# Minibinder design against Burkholderia acyl carrier protein

The target is acyl carrier protein from Burkholderia.

Target sequence: MGNIDALDAVRTAIMQLHDVPTGQILPEHRLIEDLEMDSLALLELVMSLEECWQVSADRRQISSISTVLDLAAVLTRRC

Starting binder: SPPPPAGSPGGRAEIRRLRRLIAIKEDMLLDLMDRVARLRARLAASEGGEEREEIERQIAETFARPKAIMAEARALQRRLRALQ

Computed backbone of the complex, before any changes:
């Protein structure tokens, strides 16, 4: 699975699951600070992607997610 | 009964209570995600068919709980937003 596919999947999930301000979702955008997600919305986003991509992230990995790119990296990591 | 006004002492106390309850649900979600991650790591390291089957059963049993907890947290969040 390529990094571009993972970034697109994250962007699509953000657009579908949460009321995010209009405009482009960029890899460097911070999920909470820039895209205005609260912590519950972040967990929902991670759970949705784990179901679709059959990956898992523990508390340590989740706590390290700040940007769109960070989340995409979780999807490309080996299980 | 209707919630107290958000700016009153009773409204501020209810906001604090709801935030605490939401944080508890978030921690429960993280605990479950940690458990699934640990079970999947054990599955990848498993060499025995019976051990793999048991781990797979535990993953399946754990998998539905995050959805219920998320629904509960969302309900609490909706109540919190109604006060603000």
């Amino acid at each position: 699975m390529g990094n571009i596919d993972a970034l697109d999947a994250v962007r699509t999930a953000i657009m579908q699951l949460h009321d995010v301000p209009t405009g482009q979702i960029l890899p460097e955008h911070r999920l909470i600070e820039d895209l205005e997600m609260d912590s519950l919305a972040l967990l929902e986003l991670v759970m949705s992607l784990e179901e679709c991509w059959q990956v898992s992230a523990d508390r340590r990995q989740i706590s390290s997610i700040s940007t769109v790119l960070d989340l995409a990296a979780v999807l490309t990591r080996r299980c | 009964s209707p919630p107290p006004p958000a700016g009153s002492p009773g409204g501020r106390a209810e906001i604090r209570r709801l935030r605490r309850l939401i944080a508890i649900k978030e921690d429960m979600l993280l605990d479950l995600m940690d458990r699934v991650a640990r079970l999947r790591a054990r599955l990848a390291a498993s060499e025995g068919g019976e051990e793999r089957e048991e781990i797979e059963r535990q993953i399946a049993e754990t998998f539905a709980r995050p959805k219920a907890i998320m629904a509960e947290a969302r309900a609490l969040q909706r109540r919190l937003r109604a006060l603000q």

All structures and binding effects described here are computed, and none has been measured.

## The face of binder helix 1

Placed together in the starting binder, Glu26→Phe, Leu30→Glu, Asp34→Glu and Gln77→Val shift predicted binding sharply for the worse. The model cannot place this variant with confidence, so the start remains the running best. There, binder Glu26 hydrogen-bonds to target Ser39, Gln77 to target Asp38, and Asp34 forms a salt bridge with target Arg59. Binder Leu30 lies against target Leu43, Arg59 and Ile62, a largely nonpolar patch that may suit a carboxylate poorly, though no swap is isolated here.

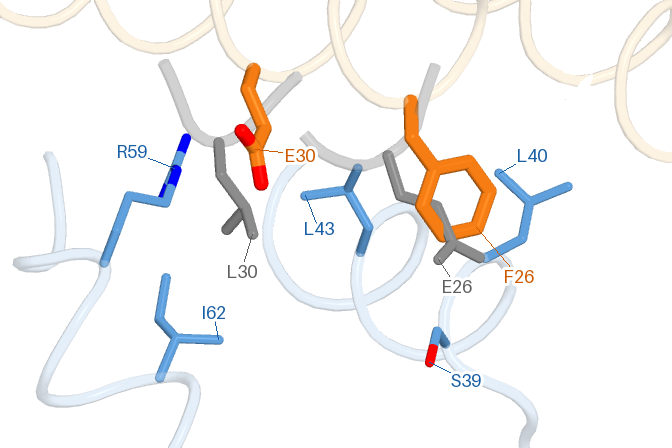
Glu26→Phe and Leu30→Glu near target Ser39, Leu40, Leu43, Arg59 and Ile62, with old side chains in gray, new ones in orange and target residues in blue. Each close-up shows one of several predicted models, with close polar atoms joined by dashes; the discussion ignores those that don't recur across predictions.

For the variant with Glu26→Asp, Asp27→Ala, Leu30→Ile and Met33→Tyr, computed binding is far weaker than that of the running best. No reliable pose emerges. Alanine cannot keep binder Asp27's salt bridge to target Arg59, and isoleucine branches closer to the backbone than leucine, which could disturb the fit against target Leu43 and Ile62. The share of each swap is unknown.

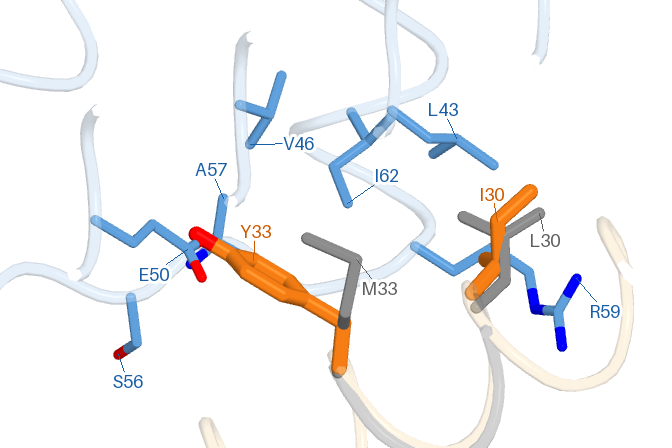
Met33→Tyr and Leu30→Ile, with the variant laid onto the earlier design's pose, near target Leu43, Val46, Glu50, Arg59 and Ile62.

According to the model, Glu26→Leu likely has no effect on binding. The binder's glutamate hydrogen-bonds to target Ser39 and the backbone of target Leu40, and touches target Leu43. Leucine gives up those bonds and rests against Ser39 and Leu40 instead. Nonpolar contact seems a fair exchange at this spot, and the running best keeps Glu26.

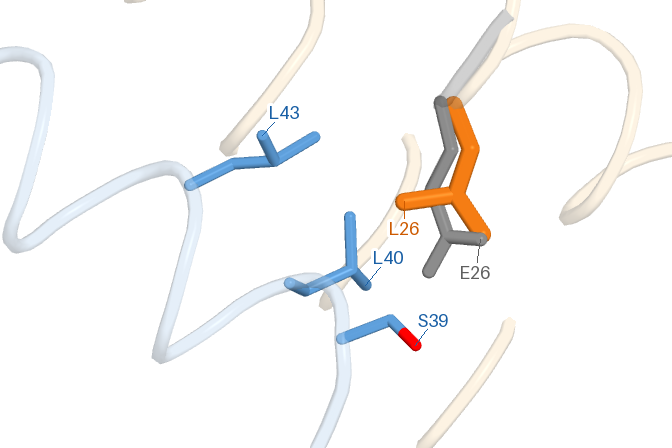
Glu26→Leu beside target Ser39, Leu40 and Leu43.

## Binder helix 2, from target Asp38 to Met47

Arg74→Lys, placed in the running best, shifts predicted binding favorably and is carried forward. Both side chains are positively charged, and both form a salt bridge from binder helix 2 to target Glu44. Lysine's more compact charged group may fit the site better, but the contacts themselves do not explain the gain.

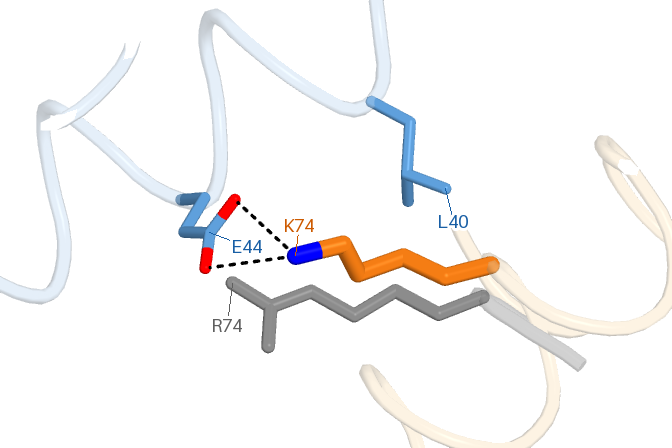
Arg74→Lys with target Leu40 and Glu44.

The Gln77→Asn variant is predicted to bind on par with the running best. Although a carbon shorter, asparagine preserves the hydrogen bond to target Asp38 and the contact with target Leu40, while binder Met33 picks up target Leu43. Either amide appears to have enough reach, and Gln77 stays.

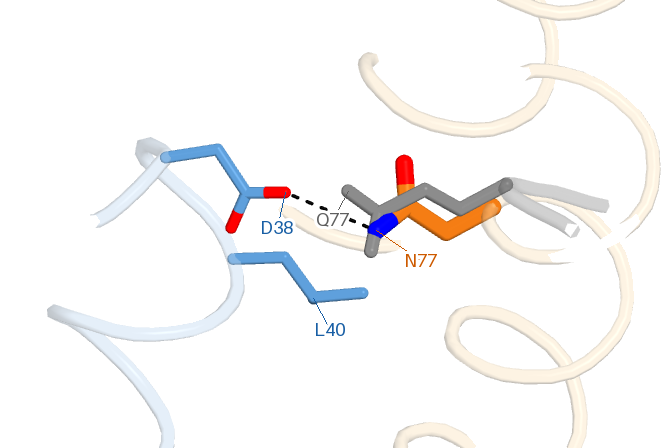
Gln77→Asn next to target Asp38 and Leu40.

The model suggests that Pro66→Met enhances binding, and this variant becomes the running best. Old and new residues both lie against target Met47. Elsewhere, binder Arg40 gains a hydrogen bond to the backbone of target Glu50 and binder Phe63 meets that same residue, while binder Ala37 leaves target Asp58. Proline cannot donate a backbone hydrogen bond and tends to bend helices, so removing it may let binder helix 2 sit better against the target.

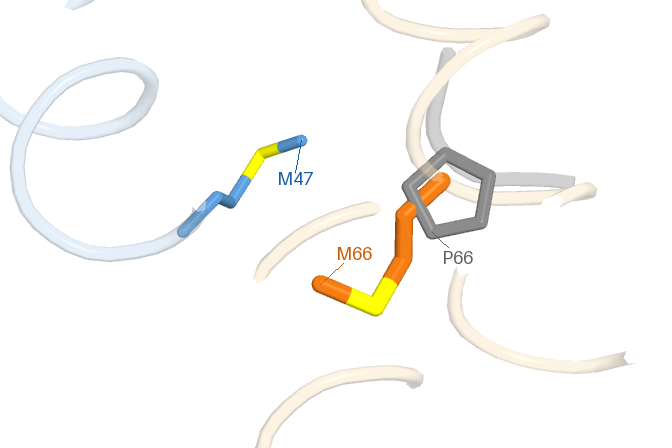
Pro66→Met against target Met47.

Introducing Met33→Val, Asp34→Trp, Met70→Tyr and Ala73→Val causes a large unfavorable shift in predicted binding. The variant has no dependable pose and is dropped. In the running best, binder Met70 spreads across target Leu40, Leu43, Glu44 and Met47, with binder Ala73 also against Leu40, and bulkier residues might crowd that surface. Valine at 33 has less reach toward target Val46 and Ile62, and tryptophan at 34 cannot form the salt bridge to target Arg59. Any of these could contribute.

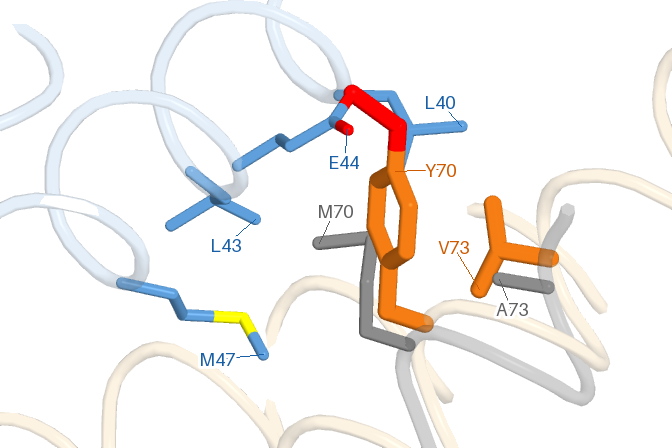
Met70→Tyr and Ala73→Val facing target Leu40, Leu43, Glu44 and Met47.

## Around the target's Gln54 loop and Arg59

With Asp31→Glu, Asp34→Asn, Arg40→Thr and Met70→Asp, modelled binding falls far below that of the running best. The pose is too uncertain to supply new contacts. Asparagine removes a charge that pairs with target Arg59, and threonine is probably too short to replace binder Arg40's hydrogen bonds to the backbone of target Glu50 and Val55. Aspartate at 70 would put a negative charge among nonpolar residues and near target Glu44. These liabilities cannot be separated.

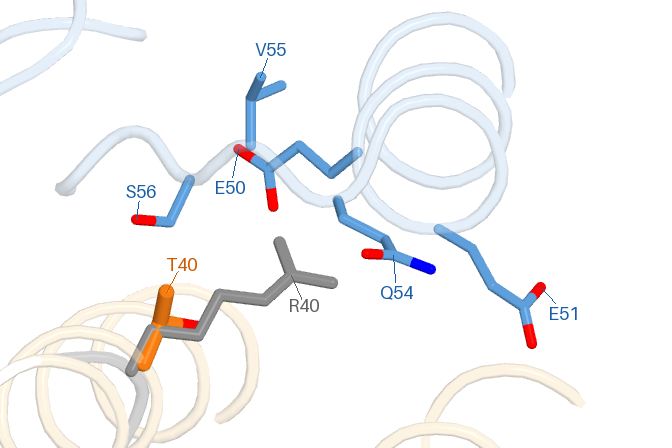
Arg40→Thr, with the variant laid onto the earlier design's pose, near target Glu50, Glu51, Gln54, Val55 and Ser56.

By the model's account, Leu29→Tyr, Leu30→His, Arg40→Lys and Phe63→Asp together likely diminish binding greatly. The model finds no convincing placement for the variant. Binder Leu29, which touches target Met47, and binder Leu30, which touches target Leu43 and Ile62, both give way to more polar rings. Aspartate at 63 would face target Glu50 and Glu51, so charge repulsion is another possible cause.

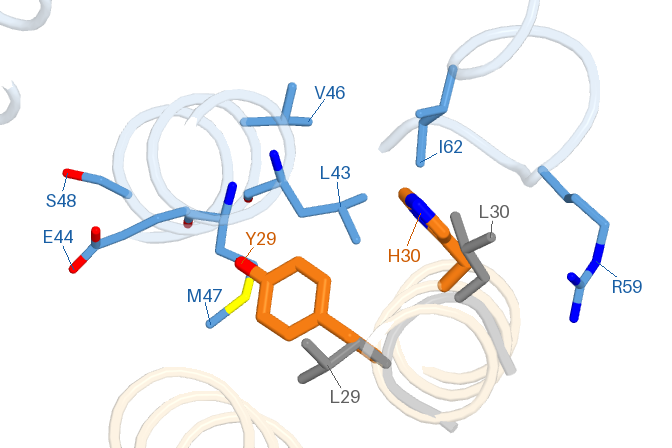
Leu30→His and Leu29→Tyr, with the variant laid onto the earlier design's pose, near target Leu43, Val46, Met47, Arg59 and Ile62.

Glu26→Leu, Leu30→Asp, Asp31→Met and Met66→Trp, added to the running best, move predicted binding steeply downward. This variant does have a pose to inspect. Binder Asp30 only grazes target Arg59 and loses target Leu43 and Ile62. The salt bridges from binder positions 27 and 31 to Arg59 disappear, as do binder Met33's contact with Ile62 and binder Leu29's with target Met47. Binder Trp66 spreads over target Leu43, Glu44 and Met47, without rescuing the variant. Since Glu26→Leu is neutral alone, the other swaps are likelier causes, perhaps by loosening helix 1 from Arg59 and Ile62.

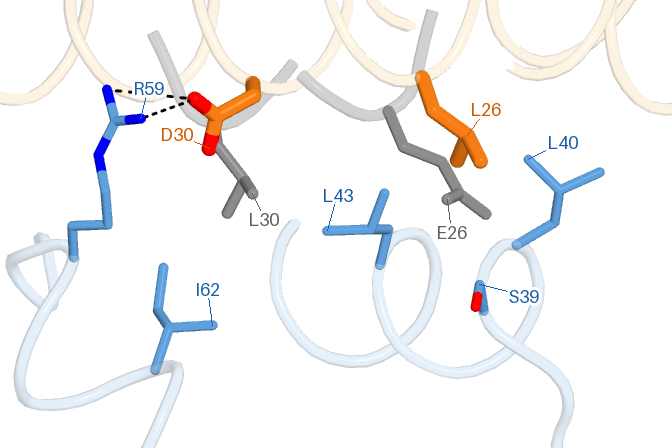
Glu26→Leu and Leu30→Asp with target Ser39, Leu40, Leu43, Arg59 and Ile62.

For the variant carrying Glu51→Asp in the binder, predicted binding matches that of the running best. Neither side chain at this helix 2 position keeps steady contact with the target. Shortening an acid away from the interface would be expected to matter little, and the swap is not kept.

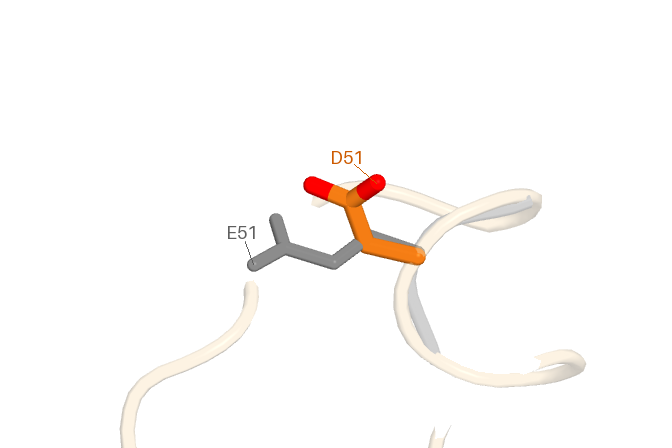
Glu51→Asp in the binder, with no target residue close enough to be drawn.

## Target Met47 and the neighbouring surface

The model indicates that Met66→Leu probably leaves binding unchanged. Leucine takes over the contact with target Met47. Binder Leu29 loses that residue, while binder Asp34 and Lys74 settle against target Arg59 and Glu44, respectively. Both leucine and methionine are nonpolar and favor helices, which fits the idea that the earlier gain owes more to removing proline than to methionine itself. Met66 stays.

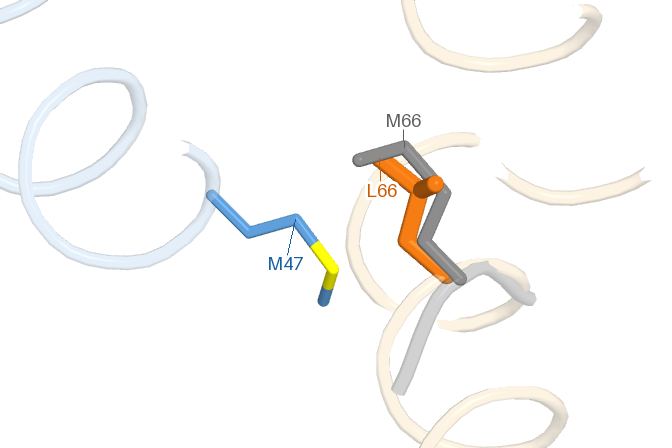
Met66→Leu against target Met47.

Met33→Tyr, on its own in the running best, leaves predicted binding about where it was. The ring keeps methionine's contacts with target Val46, Met47 and Ile62, extends to target Leu43 and Glu50, and hydrogen-bonds to the backbone of Leu43 and Met47. However, binder Leu29 loses Met47, binder Leu30 loses Leu43, and binder Asp34 comes near the like charge of target Asp58. The site evidently has room for a ring, but gains and losses may cancel, and Met33 stays.

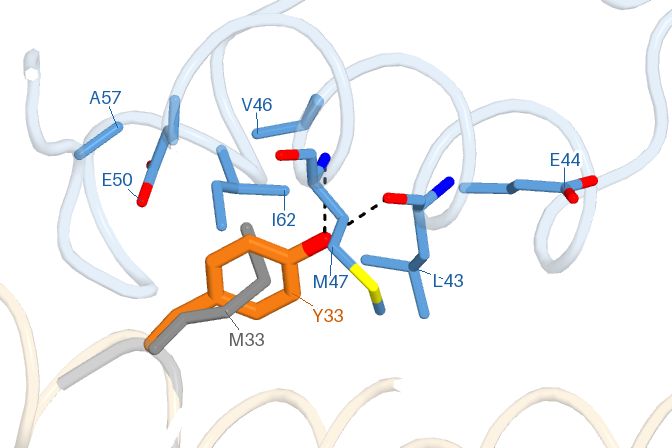
Met33→Tyr among target Leu43, Val46, Met47, Glu50 and Ile62.

The variant combining Leu30→Glu, Arg40→Ser, Phe63→Tyr and Met70→Tyr has much weaker computed binding than the running best. Its position on the target is unresolved. It again puts a charge where binder Leu30 meets target Leu43 and Ile62, and a large ring where binder Met70 meets target Leu40 and Met47. Serine also lacks binder Arg40's reach to the target backbone. The repeated swaps at 30 and 70 are suspect, but neither is tested alone.

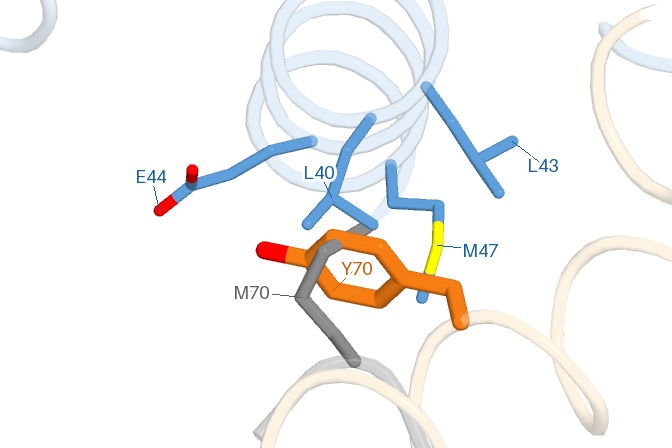
Met70→Tyr facing target Leu40, Leu43, Glu44 and Met47.

Going by the model, Gln77→Val likely makes no difference to binding. Valine cannot keep the hydrogen bond to target Asp38 and only brushes target Leu40. That bond therefore seems dispensable, perhaps because water can replace it at the edge of the interface. The running best retains Gln77.

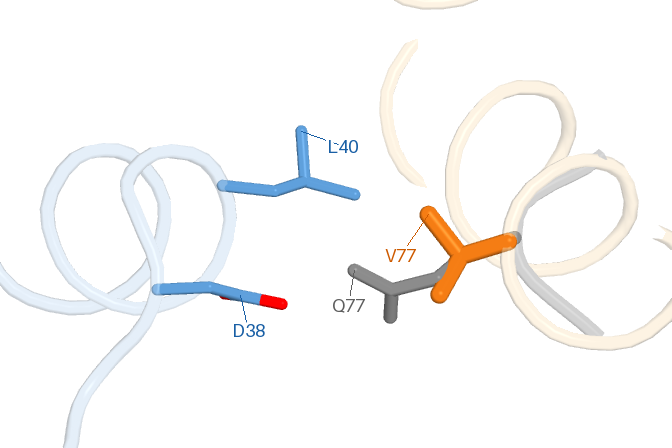
Gln77→Val near target Asp38 and Leu40.

Placing Phe63→Lys in the running best yields no clear shift in predicted binding. The binder's phenylalanine lies against target Glu50 and Glu51, whereas lysine makes only glancing contact with Glu51 and forms no salt bridge. Binder Arg40 also loses its hydrogen bonds to the backbone of target Glu50 and Val55, suggesting that these are not essential. An opposite charge nearby brings no evident benefit, and Phe63 stays.

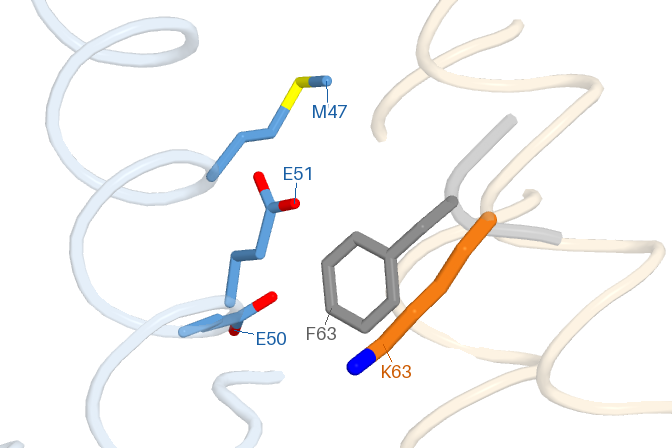
Phe63→Lys near target Met47, Glu50 and Glu51.

For the variant with Asp31→Glu, Met33→Phe, Phe63→Tyr and Met66→Val, modelled binding is level with that of the running best. Binder Phe33 adds target Leu43 and Glu50 to methionine's contacts, binder Tyr63 hydrogen-bonds to Glu50, and binder Val66 still touches target Met47. In return, binder Glu31 loses the salt bridge to target Arg59, binder Leu29 and Leu30 slip off Met47 and Leu43, and binder Arg40 loses its bond to the Glu50 backbone. These effects may offset one another, and none of the swaps is kept.

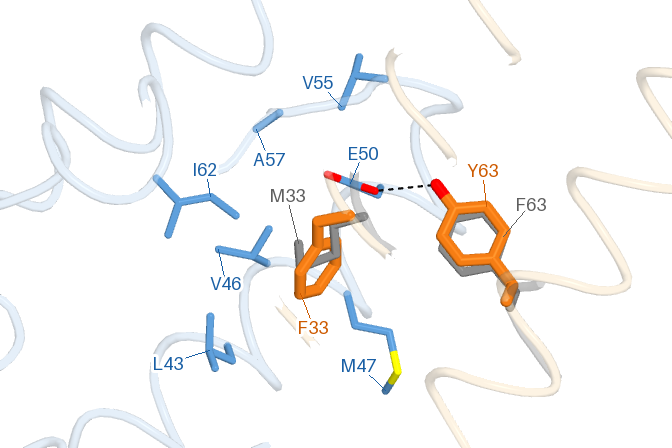
Met33→Phe and Phe63→Tyr with target Leu43, Val46, Met47, Glu50 and Ile62.

The model expects Leu29→Met to have little or no effect on binding. Either side chain rests on target Met47. Binder Met33, Asp34 and Phe63 add contacts with target Leu43, Arg59 and Met47, respectively, without a predicted benefit. Medium-sized nonpolar residues seem interchangeable here, and Leu29 stays.

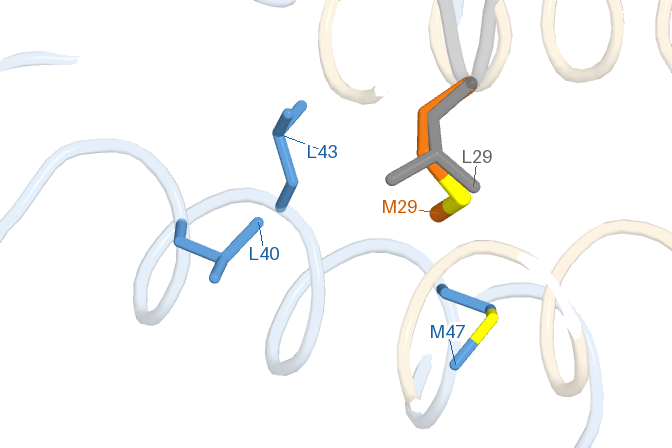
Leu29→Met beside target Leu40, Leu43 and Met47.

Gly11→Ala, Met33→Phe, Met70→Leu and Ala73→Gly, placed together in the running best, shift predicted binding favorably and are all kept. Binder Phe33 spans target Leu43, Val46, Met47, Glu50 and Ile62. Binder Leu70 keeps target Glu44 and Met47 but gives up target Leu40 and Leu43, binder Gly73 scarcely reaches Leu40, and binder Gln77 loses its bond to target Asp38. Binder Ala11 has no steady target contact, though it may stabilize helix 1. Smaller helix 2 residues might let the ring settle better, but Met33→Phe also appears in a neutral variant, and no single swap can take the credit.

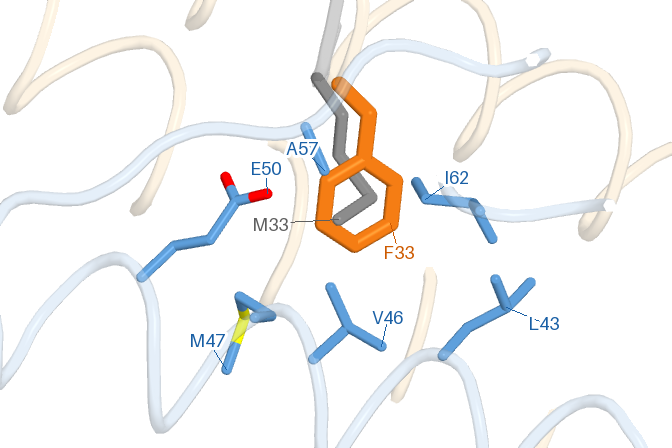
Met33→Phe among target Leu43, Val46, Met47, Glu50 and Ile62.

## The interface as a whole

The best design overall carries Gly11→Ala, Met33→Phe, Pro66→Met, Met70→Leu, Ala73→Gly and Arg74→Lys. It is predicted to bind far better than the start, with a confidently modelled interface.

Final binder: SPPPPAGSPGARAEIRRLRRLIAIKEDMLLDLFDRVARLRARLAASEGGEEREEIERQIAETFARMKAILAEGKALQRRLRALQ

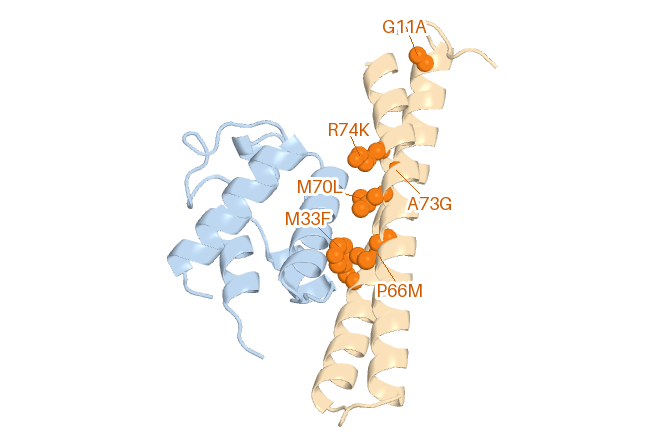
The whole final complex, with the target in pale blue, the binder in pale orange and side chains that differ from the start as orange spheres.

The predictions favor a nonpolar core over target Leu43, Val46, Met47 and Ile62. On the binder, that means leucine at 30, methionine or an aromatic ring at 33, and leucine or methionine at 29 and 70. Position 66 does better with methionine than proline, and leucine serves about as well.

Around the core, the favored designs pair opposite charges. Binder Asp27, Asp31 and Asp34 engage target Arg59, while binder Lys67, Lys74 and Arg81 meet target Glu51, Glu44 and Asp38, respectively. Lysine is preferred to arginine at 74. Binder positions 26, 63 and 77 are more forgiving, each giving up its original chemistry with no clear predicted cost.

The predictions argue against proline at binder position 66 and against disturbing the binder near target Arg59 and Ile62. Every variant with a large predicted loss replaces binder Leu30 or Asp34, and several also put tyrosine or aspartate at 70 or replace binder Arg40. Those swaps only occur in groups, so their individual costs are uncertain. The safest reading is to keep Leu30, Asp34 and Arg40, and to hold a medium-sized nonpolar side chain at 70.